Researcher: What is the target, and what does the binder have to work with?

Modeller: The target is a VRR-NUC domain containing protein from an uncultured Caudovirales phage, a tailed virus of bacteria; the chain shown may be one domain of it. VRR-NUC domains belong to a family of nucleases.
Target sequence: MNVKTFKKTYKKSVPKPKNAPESEANQQEIVIKYLRLAYPHALYCASAGGMRTSYLQAIKMKRTGYVKGFPDLFIYEPNQDYHGLAIEMKKEKKGVASPEQKSWQEQLRNRGYASYICKGSEEAIKVIDEYFNS

The site joins several pieces of the chain: a loop from Gln80 to His83, a stretch from Arg109 to Ile117, and a helix running from Glu123 to Asn133, with Ser134 just beyond. Its chemistry is mixed. Arg109, Arg111 and Lys126 are positive, Asp81, Glu123 and Glu130 are negative, and Tyr82, Tyr116 and Val127 offer greasy surface. Everything we discuss is computed: the structures and the verdicts both come from a model's own view of the interface, and nobody has measured whether any of these designs binds.

Researcher: The starting binder is an antibody Fv, with a heavy chain (HC) and a light chain (LC), each numbered sequentially.
Starting design: VH: QVKLVESGGGVVQPGRSLRLSCEASGFRVLLHYLHWVRQAPGKGLEWVAVITDVAGDTYYADSVKGRFTISRDNSKNTVFMQMDSLRAEDTAVYYCHRAIDSDEIVKFYWGQGTLVTVSS VL: DIQMTQSPSTLSASVGDRVTITCRASQFISNSLAWYQQKPGKAPKLLIYKASNLYSGVPSRFSGSGSETHFTLTISSLQPDDVATYYCQEYYSYPLTFGQGTKVEIK

How does it sit on the target?

Modeller: Mostly through HC. In CDR-H1, Arg28 forms a salt bridge with the target's Glu130, Leu31 packs against Tyr116, Val127, Glu130 and Tyr131, and His32 hydrogen-bonds to Asp81 and Tyr82. In CDR-H2, Asp53 pairs with Arg109, and Val54 rests on Tyr116, Glu123 and Val127. In CDR-H3, Arg98 and Lys107 both pair with Asp81, while Ser102 hydrogen-bonds to the backbone of Arg109. This is the first current lead.

Researcher: The first candidate carries one edit, HC V54I, in CDR-H2. How does it compare with the current lead?

Modeller: It probably underperforms, so Val54 stays. Val54 fills a greasy spot against the target's Tyr116, Glu123 and Val127. Ile is just as greasy but slightly larger, so the spot may have little spare room. The model gives no reliable placement for Ile54, which leaves that as a guess.

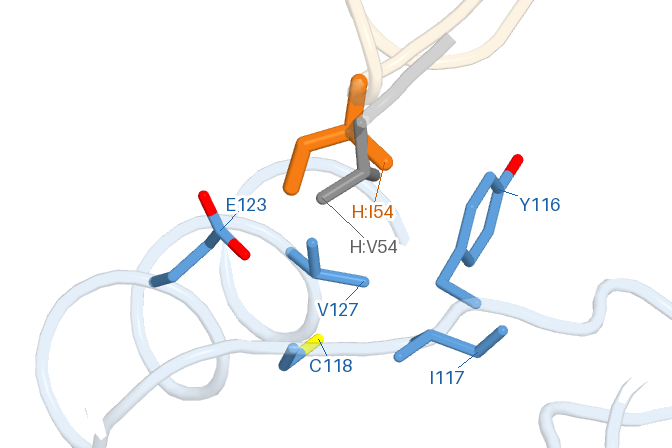
Close-up of HC V54I with target residues Tyr116, Ile117, Cys118, Glu123 and Val127; the old side chain is gray, the new one orange and the target blue. The close-ups each come from a single predicted structure, whose polar contacts are dashed; a bond that most other predictions lack is treated as absent in the text.

Researcher: Next is HC R28Y, in CDR-H1. Is it correct to say that this candidate is predicted to outperform the current lead?

Modeller: Incorrect; it is predicted to underperform, and Arg28 stays. Arg28 packs against the target's Glu130 and forms a salt bridge with it. Tyr has no positive charge to keep that bridge, which may contribute. The variant's own contacts can't be read with confidence, so how Tyr28 would sit remains open.

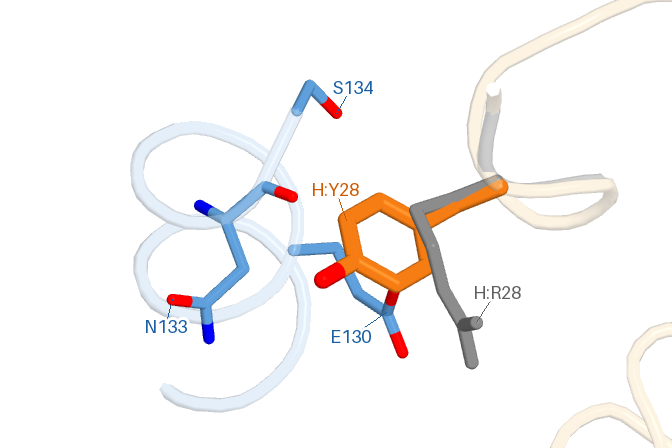
Close-up of HC R28Y, with the variant laid onto the earlier design's pose, near target residues Glu130, Asn133 and Ser134.

Researcher: What is the expected binding outcome of HC Y33S, also in CDR-H1?

Modeller: Probably diminished binding, so Tyr33 is kept. Tyr33 only grazes the target's Arg109 in this lead. Ser is much smaller and has no aromatic ring, so even that light touch is probably hard to keep. The model is unsure where Ser33 ends up.

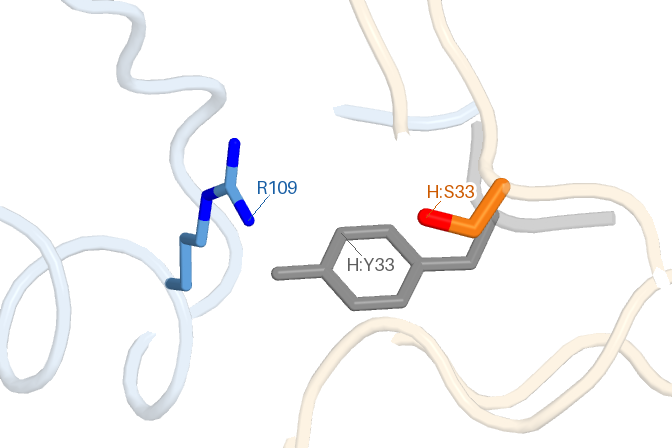
Close-up of HC Y33S beside target residue Arg109.

Researcher: Might HC L31F be expected to bind the target more poorly?

Modeller: Yes, poorer binding is expected, and Leu31 stays. Its side chain packs among the target's Tyr116, Val127, Glu130 and Tyr131, and its backbone hydrogen-bonds to Tyr116. Phe is also greasy, but bulkier, and it may not fit a space that suits Leu. The pose for Phe31 is too uncertain to confirm this.

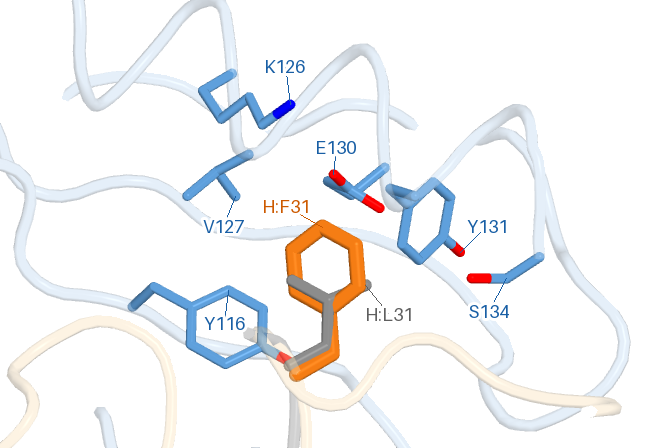
Close-up of HC L31F, with the variant laid onto the earlier design's pose, near target residues Tyr116, Lys126, Val127, Glu130, Tyr131 and Ser134.

Researcher: This candidate has two edits together, HC G26N and HC F27I, at the start of CDR-H1. Is the pair bad news for predicted binding?

Modeller: Yes, it's bad news by the prediction, and neither edit is carried forward. The backbone of Gly26 hydrogen-bonds to the target's Gln80, and Phe27 lightly touches the same residue. Asn adds a side chain where Gly has none, and Ile removes an aromatic ring; either change could disturb this edge. The new contacts are unclear, and the pair can't tell us which edit matters more.

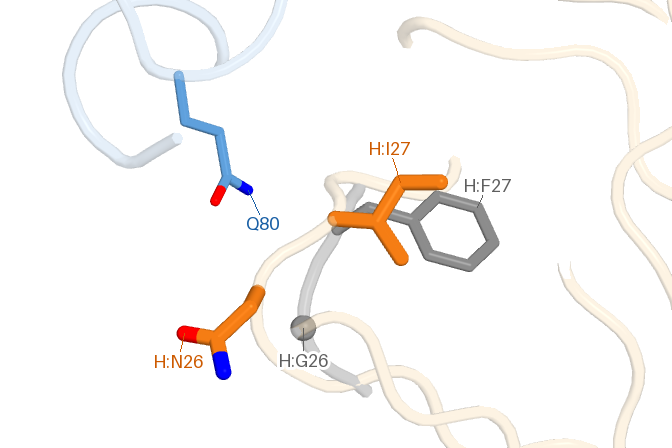
Close-up of HC G26N and HC F27I beside target residue Gln80.

Researcher: Back to position 33 with HC Y33P. Would the complex be more or less stable?

Modeller: Less stable, by the prediction, so Tyr33 remains. As with Ser, the edit replaces a large aromatic side chain that brushes the target's Arg109 with a smaller one that has no such ring. Losing the ring is a plausible shared reason, though Pro33 has no dependable pose either.

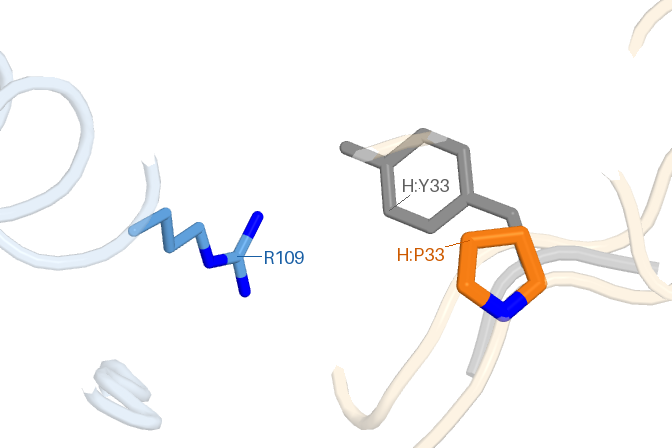
Close-up of HC Y33P beside target residue Arg109.

Researcher: The next candidate pairs HC D103R, in CDR-H3, with LC Y55H, in CDR-L2. How does it compare?

Modeller: It probably outperforms the current lead by a large margin, and both edits are carried forward. Asp103 barely reaches the target's Asn110, whereas Arg103 packs against it. The longer side chain probably helps make that contact. LC position 55 has no lasting contact with the target before or after. That makes HC D103R the easier edit to explain, but the two were never separated, so the credit stays shared.

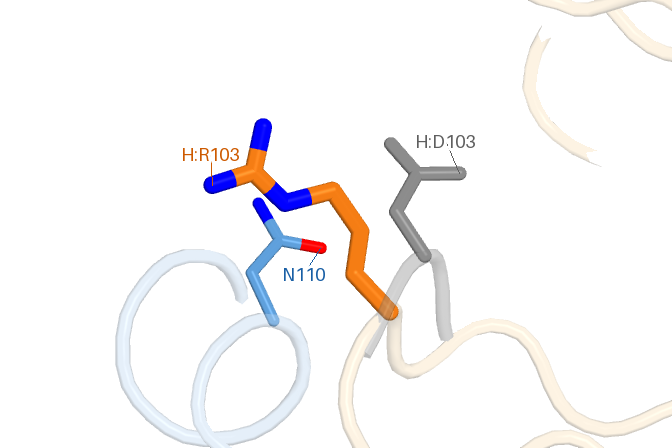
Close-up of HC D103R beside target residue Asn110.

Researcher: With those two in place, is it correct to say that HC S102N is predicted to outperform the current lead?

Modeller: Incorrect; it is predicted to underperform, and Ser102 stays. In this lead, the side chain of Ser102 hydrogen-bonds to the backbone of the target's Arg109 and Gly112. Asn102 keeps no steady contact with the target. Asn is also polar, so polarity alone isn't enough; its larger size may be the problem.

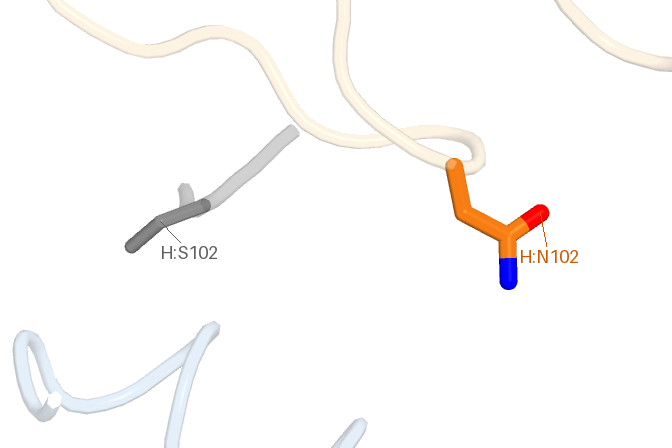
Close-up of HC S102N, with the old binder laid onto the new pose; no target residue is close enough to be drawn.

Researcher: What is the expected outcome of HC S102E at the same position?

Modeller: Probably strongly diminished binding, so Ser102 stays again. The edit puts Ser's hydrogen bonds to the backbone of Arg109 and Gly112 at risk. Glu is negative and the target has Arg109 and Arg111 nearby, so charge alone would not have suggested this result. Glu's greater bulk is a likelier reason, though its pose is not reliable.

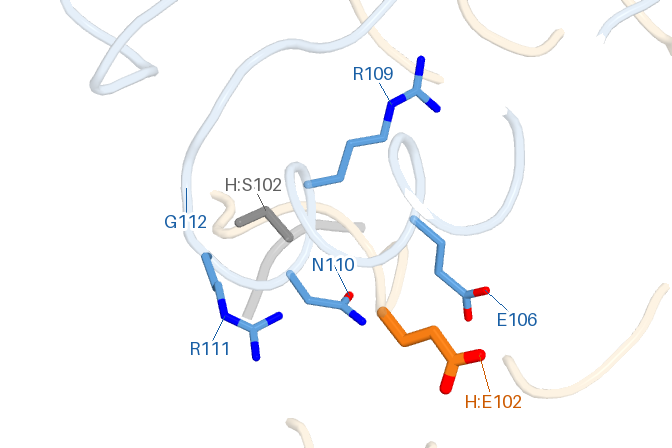
Close-up of HC S102E, with the variant laid onto the earlier design's pose, near target residues Glu106, Arg109, Asn110, Arg111 and Gly112.

Researcher: Here are two more edits together: HC I100Y, in CDR-H3, and LC Y91R, in CDR-L3. Might this candidate be expected to bind more poorly?

Modeller: No; it should bind better, according to the prediction, and both edits join the current lead. Ile100 only skims the target's Asp81 and Tyr82. Tyr100 packs on Tyr82, and its side chain hydrogen-bonds to the backbone of Arg109, something Ile's side chain cannot do. Nearby, Ser102 now packs on Asn110, and the backbone of Arg103 hydrogen-bonds to the backbone of Asn110, although Arg103 also sits close to the like-charged Arg111. LC position 91 shows no steady contact either way. The edits came together, so neither can claim the gain.

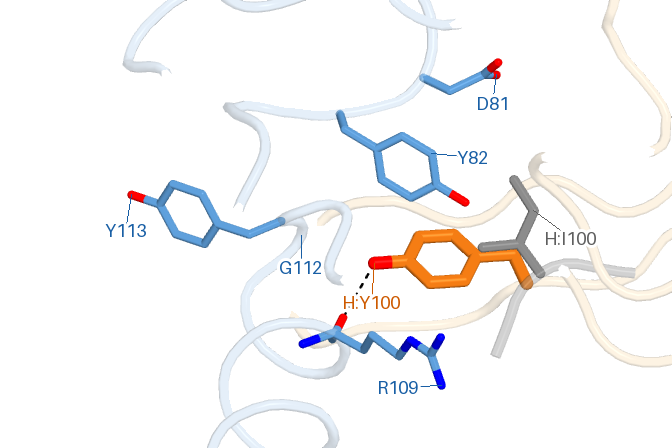
Close-up of HC I100Y near target residues Asp81, Tyr82, Arg109, Gly112 and Tyr113.

Researcher: Is HC D101E, next door in CDR-H3, bad news for predicted binding?

Modeller: No, it's good news by the prediction, and Glu101 is carried forward. The contacts don't explain why: neither Asp101 nor Glu101 holds a steady contact with the target. The negative charge is kept on a slightly longer side chain, so any benefit is probably indirect.

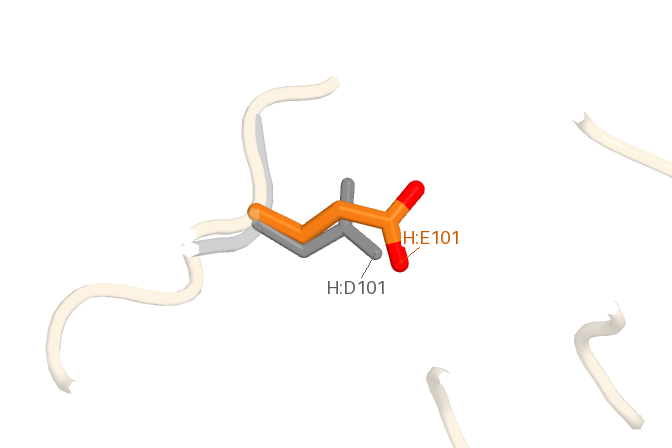
Close-up of HC D101E; no target residue is close enough to be drawn.

Researcher: Position 28 returns with HC R28F. Would the complex be more or less stable?

Modeller: More stable, by the prediction, so Phe28 enters the current lead. Arg28 packs on the target's Glu130 and pairs with its charge. Phe28 gives up that salt bridge but packs on both Glu130 and Asn133. The broader packing of an aromatic ring may compensate. Lys107 also loses its salt bridge with Asp81, yet the candidate still comes out ahead.

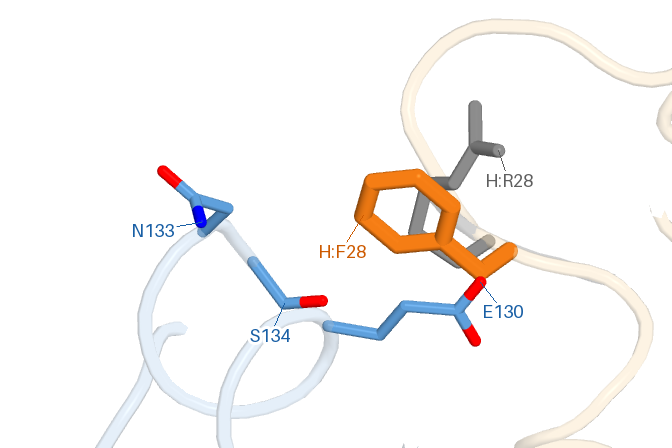
Close-up of HC R28F near target residues Glu130, Asn133 and Ser134.

Researcher: This candidate combines HC Y100I, which restores the original residue, with HC E104D. How does it compare?

Modeller: It probably matches the current lead, so Tyr100 and Glu104 stay. Tyr100 packs on the target's Tyr82 and Arg109 and hydrogen-bonds to the backbone of Arg109 and Gly112. Ile100 loses those hydrogen bonds but packs on Asp81 and Tyr82. Asp104 keeps Glu104's hydrogen bond to His83. Elsewhere, Lys107 regains its salt bridge with Asp81, while LC Lys50 loses a hydrogen bond to Asn110. Gains and losses may roughly cancel, and the pairing hides the effect of each edit.

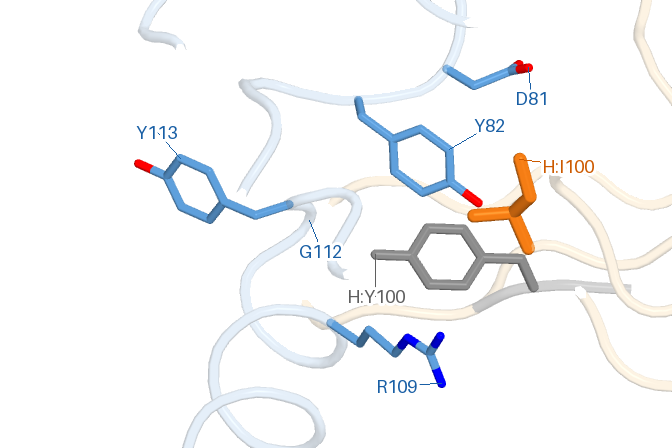
Close-up of HC Y100I near target residues Asp81, Tyr82, Arg109, Gly112 and Tyr113.

Researcher: CDR-H3 has changed since HC S102N first came up. Is it correct to say that this edit is now predicted to outperform the current lead?

Modeller: Incorrect; it is predicted to underperform, and Ser102 stays. This time Asn102 does engage: it packs on the target's Asn110, as Ser102 does, and its side chain hydrogen-bonds to the backbone of Arg109. But Tyr100 loses its packing on Arg109 and its hydrogen bond to Gly112, and Arg103 loses its backbone link to Asn110. The larger side chain may be crowding its neighbours.

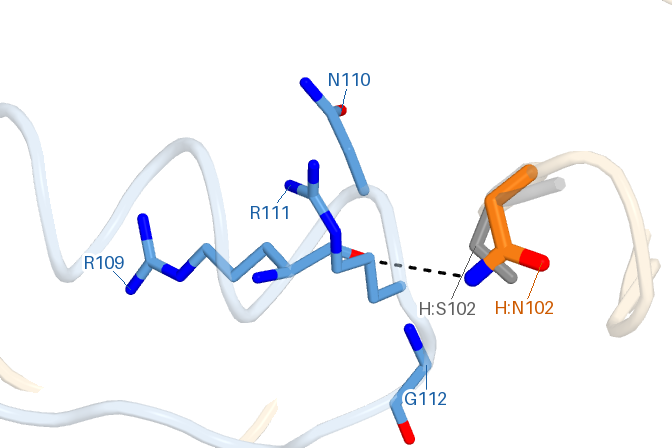
Close-up of HC S102N in the later design, near target residues Arg109, Asn110, Arg111 and Gly112.

Researcher: What is the expected outcome of HC F28Y together with HC V54P?

Modeller: Probably diminished binding, so Phe28 and Val54 stay. The contacts don't account for it. Tyr28 keeps the packing on the target's Glu130 and Asn133 and adds a hydrogen bond to Asn133. Pro54 still touches Tyr116, Glu123 and Val127, and Lys107 even regains its salt bridge with Asp81. Which edit does the harm is unresolved.

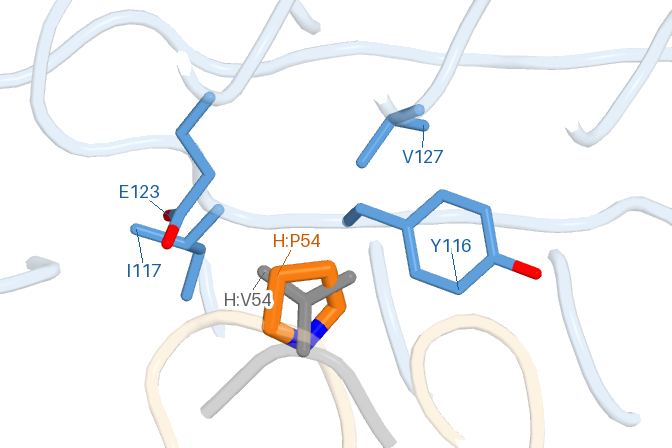
Close-up of HC V54P near target residues Tyr116, Ile117, Glu123 and Val127.

Researcher: So which design ends up as the overall best, and what sets it apart from the start?

Modeller: It is the lead that took in HC R28F. It carries HC R28F, I100Y, D101E and D103R, plus LC Y55H and Y91R, and is predicted to be far better than the start.
Final design: VH: QVKLVESGGGVVQPGRSLRLSCEASGFFVLLHYLHWVRQAPGKGLEWVAVITDVAGDTYYADSVKGRFTISRDNSKNTVFMQMDSLRAEDTAVYYCHRAYESREIVKFYWGQGTLVTVSS VL: DIQMTQSPSTLSASVGDRVTITCRASQFISNSLAWYQQKPGKAPKLLIYKASNLHSGVPSRFSGSGSETHFTLTISSLQPDDVATYYCQERYSYPLTFGQGTKVEIK

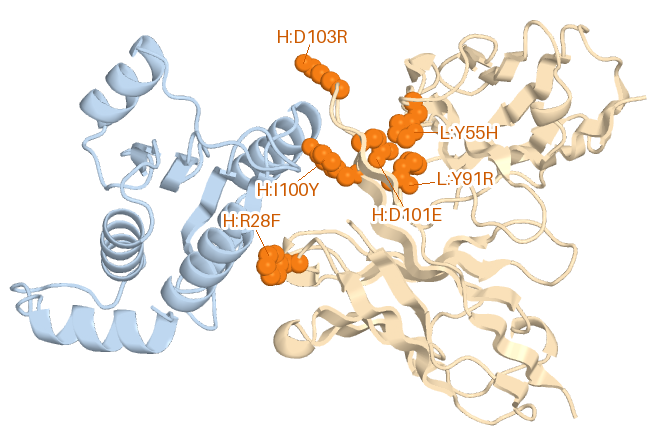
The whole final complex, with the target pale blue, the binder pale orange, and the side chains that differ from the start shown as orange spheres.

Researcher: What does this target want from a binder?

Modeller: The predictions favor an HC-led interface. Against the helix, they favor Leu at 31 over the bulkier Phe, and Val at 54 over Ile; Pro at 54 was seen only alongside another edit. At 28, Phe is favored over Arg, while Tyr fares worse in both its appearances, once together with V54P. At 33, keep the aromatic Tyr, since Ser and Pro both look worse.

In CDR-H3, keep Ser102 small: Asn is disfavored in two different leads, and Glu strongly so. Arg at 103 suits the patch around Asn110, though its gain arrived with an LC edit. Tyr100 makes good contacts, but Ile may serve as well. Glu at 101 is favored over Asp for reasons the contacts don't show.

His32, Asp53 and Arg98 also carry polar or charged contacts to the target's Asp81, Tyr82 and Arg109. No edit tests them, so keeping them is a sensible default rather than a demonstrated need. The main things to avoid are extra bulk at 31 and 102, loss of the ring at 33, and judging an edit by its contact count: a lost salt bridge can accompany a predicted gain, and an added hydrogen bond a predicted loss.